# Thioesterase and an Antibody Fv: Questions on One Interface

The most distinctive feature of this site is a glutamate on a target helix, with a second glutamate one helical turn further on. Both are negatively charged, and both face the antibody. Nearby, a strand and the loop after it carry a run of arginines, so a binder meets acid on one side and base on the other. The target is a thioesterase from Pseudomonadota, and the binder is an antibody Fv made of VH and VL.

Target sequence: MGHMNVMYYINFFDQASCHALSACGYKWTEMGDQNMGFADVKHTVEYKGEQKVGSPIVVESCVTRRGRTSLTLKHRMTNAETGELAATMEVITIHFDLAARKPVPLREDTIELIDSLLVENPED

Starting design: VH: EVQLVESGGGLVKPGGSLRLSCAASGFTFSDSRMHWVRQAPGKGLEWVSSITSRGDSTYYADSVKGRFTISRDNSGNSLFLQMNSLRVEDTAVYYCARTETITRNGNRFNVIANWGQGTLVTVSS VL: QSVLTQTPSASGTPGQRVTISCSGSRSLLENNQIYWFQQFPGAAPQLLIYRSKRRASGVPARFSGSKSDTSASLAISGLRSEDEAHYYCAAFDVSRFARVFGGGTKVTVL

Here is the predicted structure of the unmutated complex.
Amino acid sequence: MGHMNVMYYINFFDQASCHALSACGYKWTEMGDQNMGFADVKHTVEYKGEQKVGSPIVVESCVTRRGRTSLTLKHRMTNAETGELAATMEVITIHFDLAARKPVPLREDTIELIDSLLVENPED
Amino acid sequence: EVQLVESGGGLVKPGGSLRLSCAASGFTFSDSRMHWVRQAPGKGLEWVSSITSRGDSTYYADSVKGRFTISRDNSGNSLFLQMNSLRVEDTAVYYCARTETITRNGNRFNVIANWGQGTLVTVSS
Amino acid sequence: QSVLTQTPSASGTPGQRVTISCSGSRSLLENNQIYWFQQFPGAAPQLLIYRSKRRASGVPARFSGSKSDTSASLAISGLRSEDEAHYYCAAFDVSRFARVFGGGTKVTVL
């Protein structure tokens, strides 16, 4: 079949998470250099409609919750030509010191940026 | 109970220097982002400077960059503002202010909620 | 010049509704939150509204906030003499990494 399989959805959502974290002040390349990262602890994915391979896909992302060490992200995948909702993903991710192998607080210099991007009731 | 008490204000000539202090109590000082906000007589509020809870990042309004330095002593529960090369337009009441974290449904929101009563700085010939 | 613009005054009689506006650029306000502070004469400012709509602890329900992409409003329903004060809107300007205040609105109770 010429339809997107689960691996294509996950790839788009992984890219969206990287972009969302970068918008929050966490550039992926810089985190690697600092031995820091985010560890996803929960994914909730809903598949709403099949998409053909090569379909023009748009993923829109927001932050829906900021904890001490954690962020919750929400992604919506739509077909840019039809407007059809293809899938959604909610991600709970933890700021993590890779050397100490422990959760650590979100960087204080990112808090105002995260809070400016935070949407408390997505889809409302 | 949260208390912020500013001191060190006074009369100074243009080009002079002053050091403001803010004594903090009633909260864990080392966990809070702190701010200086000023208000010229009869005028509105103007943000001056902020410092992170650990003191590792500092931020300044353009009008004071290079002249003012914010600092903190977490063991002594104190916030400071070193003001150099003072100008007449720096005349204001200077408030010490604290960011509080409000937790709601697992969300954390930072707000500037606690203010001192201010200390008057007058820059005049 | 403030990036947040408030009219300098507003007035009403006891029991009336007074609305205070705070205007800014779309780039500042579209994806941002507004805070409101109340300041009585001779006193420090006090937090009134955070995240555009939420009342701080102890703030009476007659105070409410709203926001659009270019403006925010503070409404005082059932105006009382103790509401006579200056009101300041504020935001965090992400592009400048700076806090900004509006110029303030003096509310007079007639």
């Amino acid at each position: 079949m010429g339809h997107m399989n689960v691996m294509y959805y996950i790839n788009f959502f992984d890219q969206a998470s990287c972009h969302a974290l970068s918008a929050c002040g966490y550039k992926w390349t810089e985190m690697g250099d600092q031995n820091m990262g985010f560890a996803d602890v929960k994914h909730t994915v809903e598949y709403k409609g099949e998409q053909k391979v090569g379909s023009p896909i748009v993923v829109e992302s927001c932050v829906t919750r900021r904890g001490r060490t954690s962020l919750t992200l929400k992604h919506r995948m739509t077909n840019a030509e039809t407007g059809e909702l293809a899938a959604t993903m909610e991600v709970i991710t933890i700021h993590f010191d890779l050397a100490a192998r422990k959760p650590v607080p979100l960087r204080e210099d990112t808090i105002e940026l995260i809070d400016s991007l935070l949407v408390e009731n997505p889809e409302d | 109970e949260v208390q912020l008490v500013e001191s060190g204000g006074g009369l100074v000539k243009p080009g002079g220097s002053l050091r403001l202090s803010c004594a903090a109590s009633g909260f864990t000082f080392s966990d809070s982002r702190m701010h200086w906000v000023r208000q010229a007589p009869g005028k509105g509020l103007e943000w001056v400077s902020s410092i992170t809870s650990r003191g590792d990042s500092t931020y300044y309004a353009d009008s004071v960059k290079g002249r003012f330095t914010i600092s903190r002593d977490n063991s002594g529960n104190s916030l400071f503002l070193q003001m150099n090369s003072l100008r007449v337009e720096d005349t204001a009441v200077y408030y010490c202010a604290r960011t509080e974290t409000i937790t709601r449904n697992g969300n954390r929101f930072n707000v500037i909620a606690n203010w001192g009563q201010g200390t008057l700085v007058t820059v005049s010939s | 010049q403030s990036v947040l613009t408030q009219t300098p005054s507003a007035s009403g009689t006891p029991g009336q509704r007074v609305t205070i506006s705070c205007s800014g650029s779309r780039s500042l306000l579209e994806n941002n939150q507004i805070y409101w502070f109340q300041q009585f004469p001779g006193a420090a400012p006090q937090l009134l509204i955070y995240r555009s709509k939420r009342r701080a602890s102890g703030v009476p329900a007659r105070f409410s906030g709203s926001k659009s992409d270019t403006s925010a409003s503070l409404a005082i329903s059932g105006l009382r003499s103790e509401d006579e004060a200056h009101y300041y809107c504020a935001a965090f300007d992400v592009s400048r990494f700076a806090r900004v205040f509006g110029g303030g609105t003096k509310v007079t109770v007639l």

Residues are numbered sequentially along each chain. Everything below, structures and outcomes alike, is computed by a model; nothing has been measured.

The two glutamates are the target's E108 and E112. In the starting design, VH R33 forms salt bridges with both, and VL R99 forms another with E112. VH S53 hydrogen-bonds to E108. VL R51 and R54 form salt bridges with the target's E120, and VH F109 packs against L118 and E120. VH R108 lies near the target's R66, although its backbone hydrogen-bonds there.

This design is the first reference. Each variant is compared with the current reference and replaces it only if predicted to bind better.

1. VH N110 packs on the target's I111. Indicate whether N to W at VH position 110 raises, lowers, or preserves predicted binding to the target. It lowers it, and the reference stays. W110 packs on E108 and I111, and its backbone hydrogen-bonds to D115, but VH R33 loses its salt bridge with E108. That lost charge pairing may outweigh the added aromatic contact.

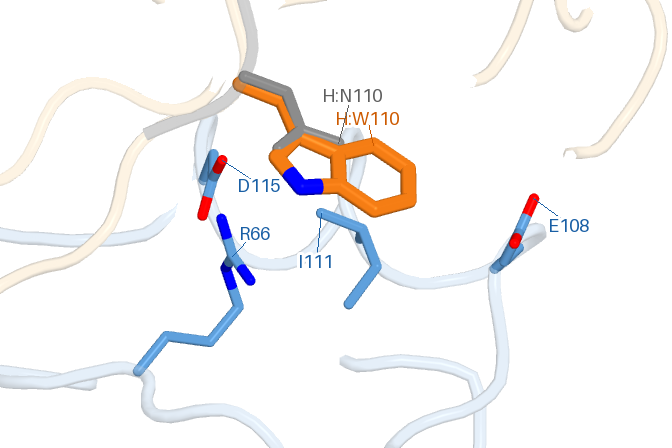
VH N110W, with the old side chain in gray, the new one in orange and the target's R66, E108, I111 and D115 in blue. Each close-up shows one of several predicted models, with close polar atoms joined by dashes; some don't hold up in repeat predictions, and the text doesn't count them.

2. This variant makes three changes: R to E at VH position 33, R to D at VH position 108 and R to S at VL position 51. The old residues are the R33, R108 and R51 described above; R108 also packs on G67 and R68, and R51 also hydrogen-bonds to the backbone of D115 and L118. True or false: together, the changes would boost the binder's predicted affinity for the target. False; predicted affinity goes down. E33 now sits near E108 and E112 with the same charge, a likely cost. D108 keeps its backbone bonds to R66, S51 keeps only a hydrogen bond to E120, and VH N110 gains one to R66. The three effects cannot be separated.

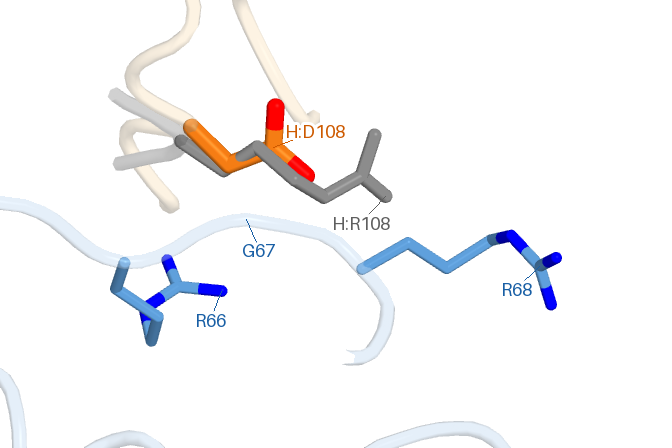
VH R108D, with the target's R66, G67 and R68.

3. VH N107 hydrogen-bonds to the backbone of the target's T64 and R66 and packs on R65. Estimate whether N to I at VH position 107, joined by R to A at 108 and N to Q at 110, improves, impairs, or maintains predicted binding. It likely impairs it, by a wide margin. The model finds no reliable placement for this variant, so there are no new contacts to read. I107 and A108 both give up polar side chains beside a polar strand, which may contribute.

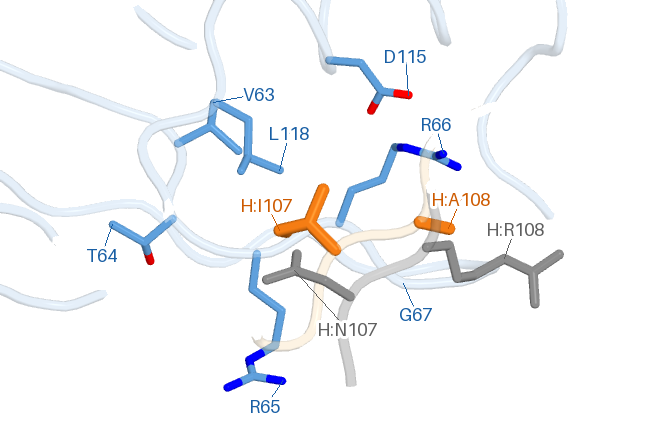
VH N107I and R108A laid onto the earlier design's pose, with the target's V63, T64, R65, R66, G67, D115 and L118.

4. VH T52 packs on the target's E108. Does T to K at VH position 52 leave the binder's predicted affinity intact? No, predicted affinity drops sharply. A positive side chain near a glutamate looks sensible on paper, yet the model cannot settle on a bound arrangement. The contacts don't explain why.

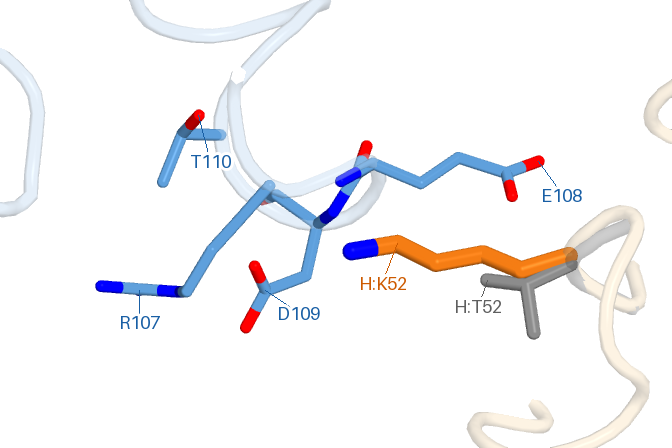
VH T52K laid onto the earlier design's pose, with the target's R107, E108, D109 and T110.

5. VH R104 has no steady contact with the target, VL N31 only grazes S116, and VL F92 packs on E112. Rate this set for predicted binding: R to K at VH position 104, N to R at VL position 31 and F to D at VL position 92. Does it help, hurt, or prove neutral? It is predicted to hurt, and badly. Again no dependable pose emerges. D92 would bring negative charge towards E112, a plausible problem, but the set doesn't show which change matters.

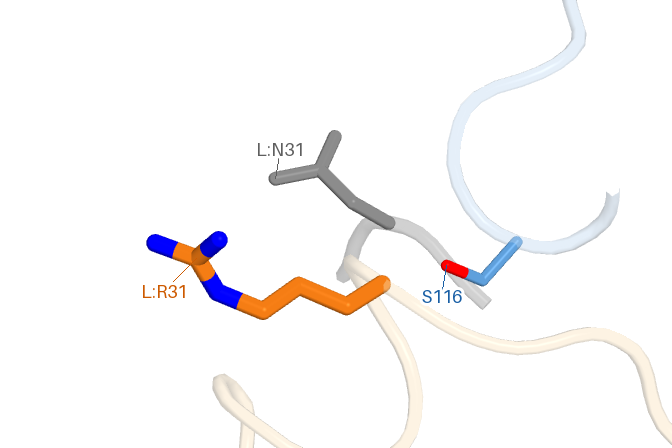
VL N31R laid onto the earlier design's pose, with the target's S116.

6. VH T52, still in the reference, packs on the target's E108. Indicate whether T to R at VH position 52 raises, lowers, or preserves predicted binding. It lowers it greatly. As with K at this position, the model gives no trustworthy placement, and opposite charge alone evidently doesn't secure one. The contacts offer no further reason.

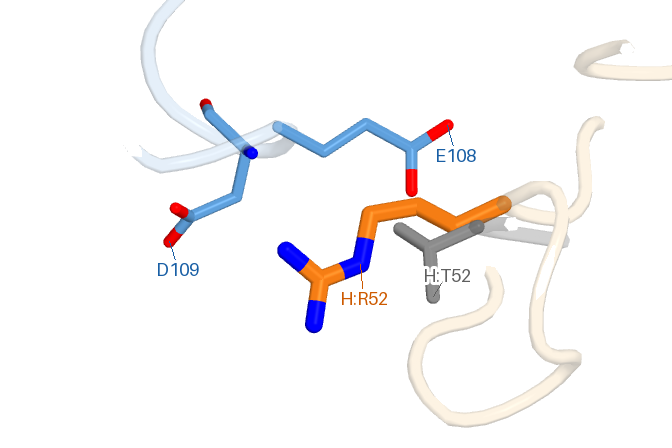
VH T52R, with the target's E108 and D109.

7. VH F109 packs on the target's L118 and E120. True or false: F to Y at VH position 109 would boost the binder's predicted affinity. False; predicted affinity goes down. Y109 keeps both contacts and adds a hydrogen bond to E120, while VL R54 comes to pack on D124. On contacts alone this looks like a gain, so they don't account for the result.

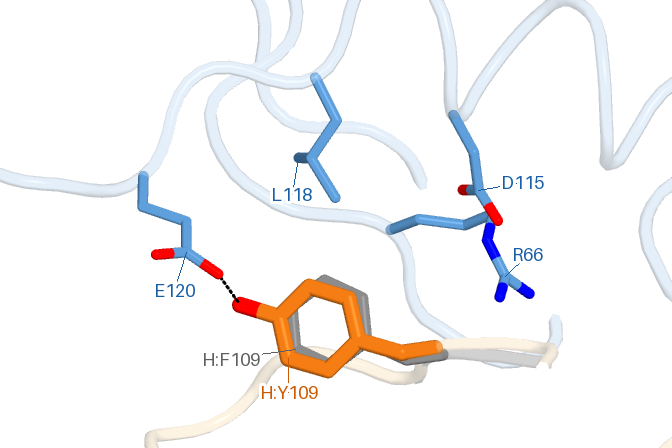
VH F109Y, with the target's R66, D115, L118 and E120.

8. VH T52 packs on the target's E108, and VL N32 merely skims S116. Estimate whether T to Y at VH position 52, together with N to P at VL position 32, improves, impairs, or maintains predicted binding. It likely improves it, and this variant becomes the reference. Y52 packs on E108 and D109, and P32 packs on S116. VL N31 also packs on S116, while VL Q33 packs on D115 and hydrogen-bonds to the backbone of E112. The larger aromatic surface of Y52 may help, but the pair shares the credit.

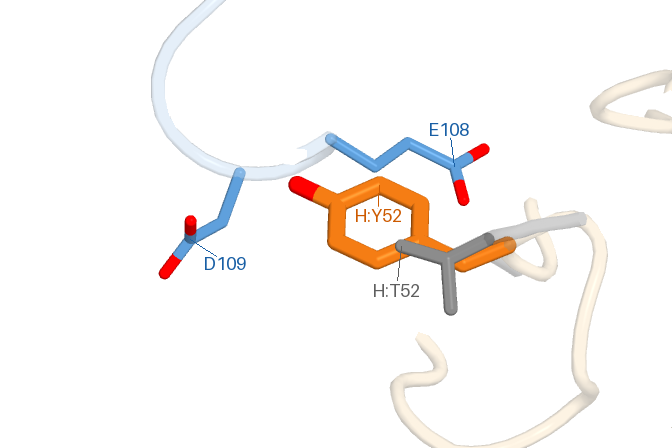
VH T52Y, with the target's E108 and D109.

9. In the new reference, VH N110 lies only loosely against the target's R66, I111 and D115, and VL F92 packs on E112. Does N to W at VH position 110, with F to Q at VL position 92, leave predicted affinity intact? No, predicted affinity drops steeply. The model proposes no pose worth trusting, so nothing visible explains the fall or divides it between the two changes.

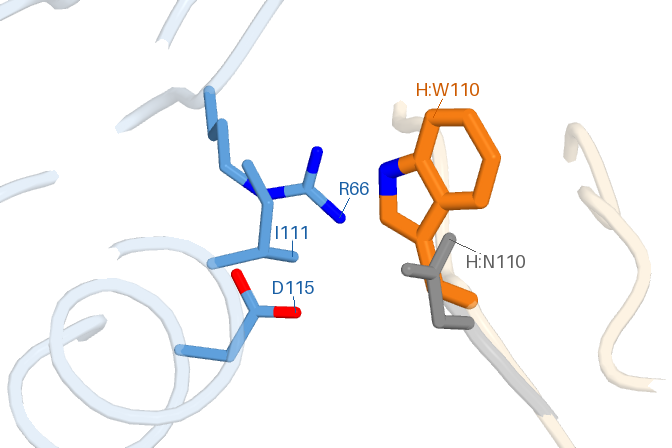
VH N110W laid onto the earlier design's pose, with the target's R66, I111 and D115.

10. VL F92 packs on the target's E112, and VL R99 forms a salt bridge with it. Rate F to L at VL position 92 plus R to W at VL position 99 for predicted binding: helps, hurts, or neutral? Hurts, by a large margin in the prediction. No convincing bound structure results. W99 cannot supply the positive charge that R99 offers E112, a likely part of the loss, though L92 may also contribute.

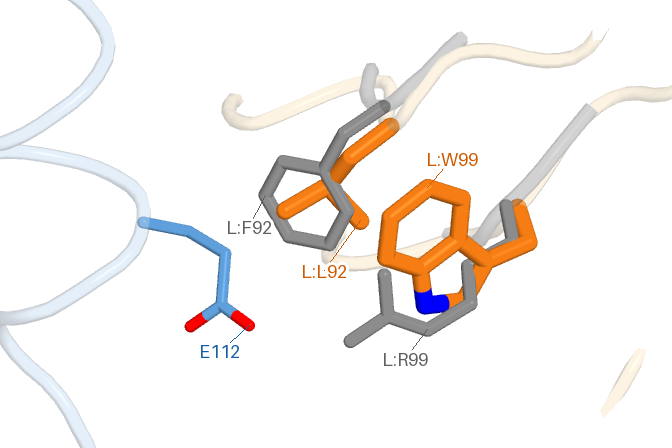
VL F92L and R99W laid onto the earlier design's pose, with the target's E112.

11. Here R to E at VH position 108 joins N to W at VH position 110 and F to Q at VL position 92. R108 hydrogen-bonds to R66 through its backbone but brings like charge close to it; N110 and F92 touch the target as in question 9. Indicate whether the trio raises, lowers, or preserves predicted binding. It raises it, and this variant is the new reference. VH E108 keeps the backbone bonds and adds a salt bridge with R66. W110 packs on the target's E108 and I111, Q92 on E112, and VL V94 on E112 and L113, while VL Q33 loses its contacts. Question 9 tests the same W and Q without E, so the change at 108 makes the difference here, probably by turning repulsion into attraction.

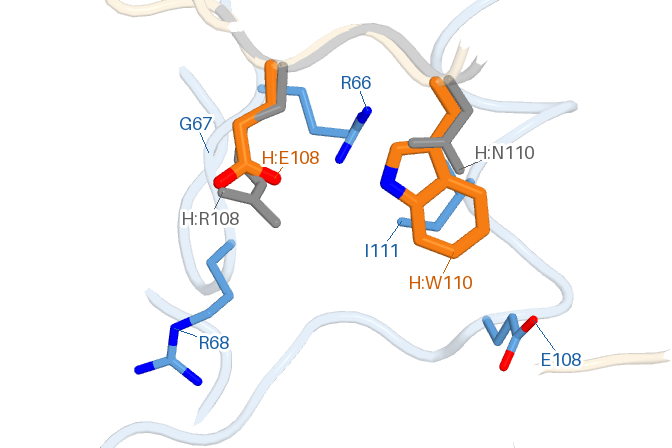
VH R108E and N110W, with the target's R66, G67, R68, E108 and I111.

12. VH N107 packs on the target's R65 and hydrogen-bonds to the backbone of R66. True or false: N to Q at VH position 107 would boost predicted affinity. False; predicted affinity stays level, and the reference is unchanged. Q107 keeps both contacts and also packs on L118. The side chains are chemically alike, which fits the small effect.

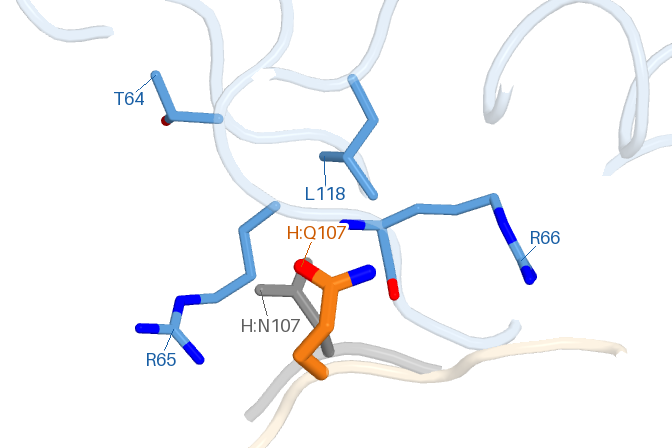
VH N107Q, with the target's T64, R65, R66 and L118.

13. Estimate whether N to Y at VH position 107, replacing the same contacts with R65 and R66, improves, impairs, or maintains predicted binding. It likely improves it, and the variant becomes the reference. Y107 hydrogen-bonds to the target's R65 and D124 and to the backbone of N121, and packs on R65, L118, E120 and D124. VH E108 gives up one backbone bond to R66 and its packing on R68. A large aromatic ring with a polar hydroxyl probably suits this mixed surface.

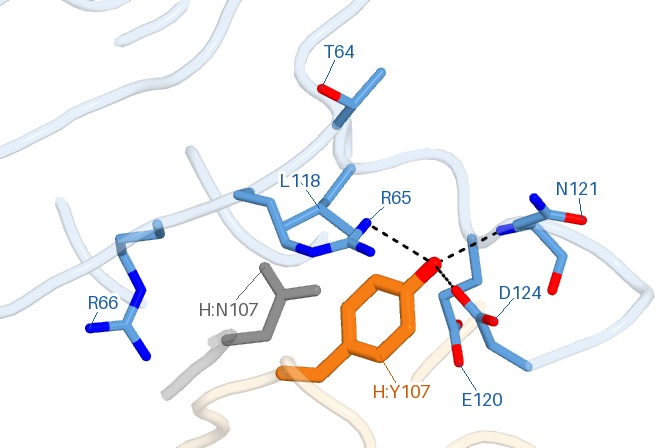
VH N107Y, with the target's T64, R65, R66, L118, E120, N121 and D124.

14. VH E108 forms a salt bridge with the target's R66 and packs on G67, VL R54 forms one with E120, and VL Q92 packs on E112. Does changing E to Y at VH position 108, R to K at VL position 54 and Q to F at VL position 92 leave predicted affinity intact? No, predicted affinity drops heavily. Y108 keeps a backbone bond to R66 but loses the salt bridge, a likely cost. K54 and F92 retain their predecessors' contacts, whereas VH Y107 loses its hydrogen bonds to R65 and D124 and its packing on L118.

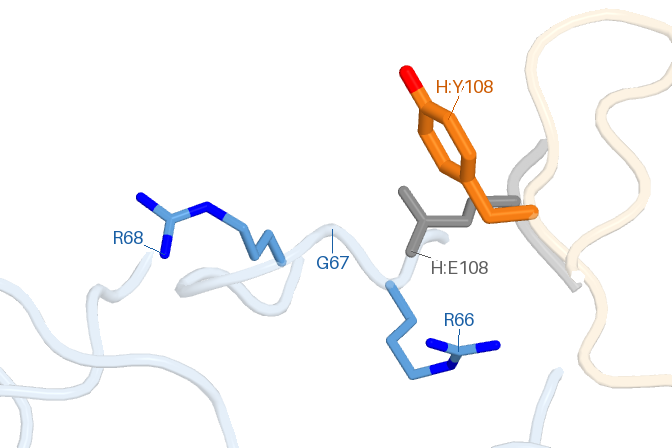
VH E108Y, with the target's R66, G67 and R68.

15. VH Y52 packs on the target's E108 and D109, and VH Y107 makes the wide set of contacts gained in question 13. Rate Y to W at VH position 52 with Y to I at VH position 107 for predicted binding: helps, hurts, or neutral? Hurts, according to the prediction. W52 packs on E108 alone, and I107 on L118 alone. I107 has no polar group to replace the lost hydrogen bonds, which probably matters, though W52 may share the blame.

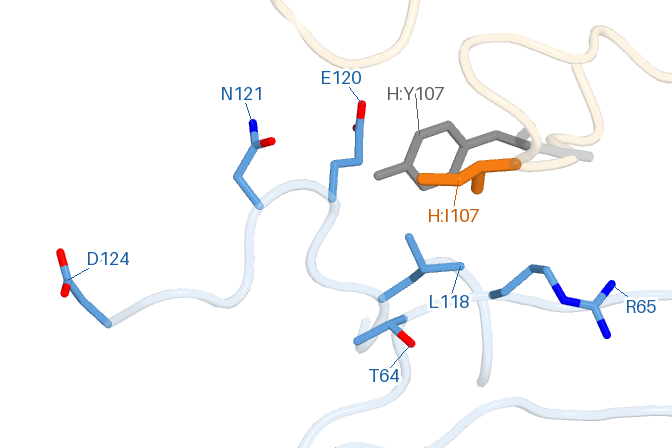
VH Y107I, with the target's T64, R65, L118, E120, N121 and D124.

16. VH R33 forms salt bridges with the target's E108 and E112, VH Y52 packs on E108 and D109, and the backbone of VH G106 hydrogen-bonds to R65. Indicate whether R to P at VH position 33, Y to R at 52 and G to W at 106 together raise, lower, or preserve predicted binding. They lower it severely. The whole pose shifts: P33 just brushes E108, R52 still packs on E108 and D109, W106 hardly meets R65, and VH Y107 loses its bond to R65. Losing R33's positive charge is a likely factor, but the changes cannot be untangled.

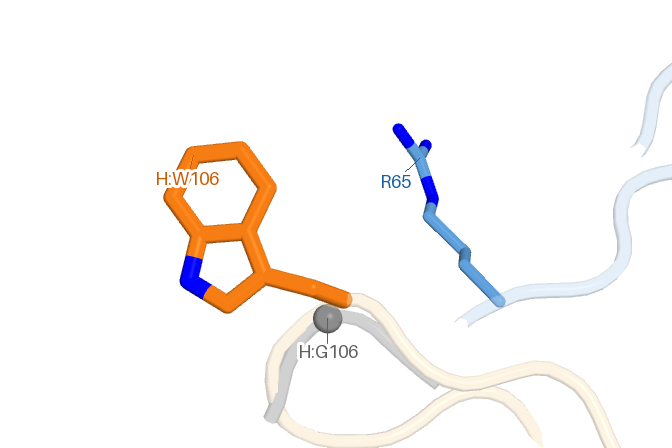
VH G106W, with the target's R65.

The best design overall is therefore the reference set in question 13, predicted to bind far better than the starting design. It carries Y52, Y107, E108 and W110 in VH, and P32 and Q92 in VL.

Final design: VH: EVQLVESGGGLVKPGGSLRLSCAASGFTFSDSRMHWVRQAPGKGLEWVSSIYSRGDSTYYADSVKGRFTISRDNSGNSLFLQMNSLRVEDTAVYYCARTETITRNGYEFWVIANWGQGTLVTVSS VL: QSVLTQTPSASGTPGQRVTISCSGSRSLLENPQIYWFQQFPGAAPQLLIYRSKRRASGVPARFSGSKSDTSASLAISGLRSEDEAHYYCAAQDVSRFARVFGGGTKVTVL

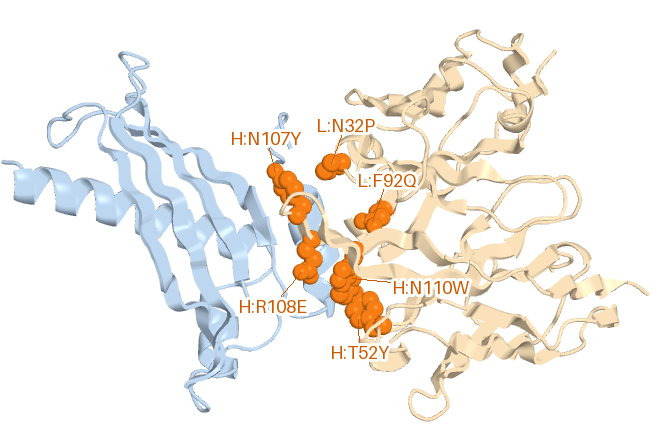
The whole final complex, with the target in pale blue, the binder in pale orange and the side chains that differ from the start as orange spheres.

What does this target want from a binder? The predictions favor matching charge to each side of the site. Around the target's E108, E112 and E120, they favor keeping arginine at VH 33 and at VL 51, 54 and 99, though each was replaced only alongside other changes. Beside R66, they favor glutamate at VH 108, the best-isolated lesson here. Tryptophan at VH 110 is favored only in that company; without it, both attempts fall.

At VH 107, tyrosine is favored for combining packing with hydrogen bonds. Glutamine merely equals asparagine, and isoleucine appears only in losing sets. At VH 52, tyrosine belongs to a winning pair, while lysine and arginine each fail badly alone, so positive charge there is best avoided despite the nearby acid. VH 109 favors phenylalanine over tyrosine. At VL 92, glutamine sits in the best design, but its own contribution is unresolved, as is that of proline at VL 32. A new contact is not enough by itself: several losing variants gain one.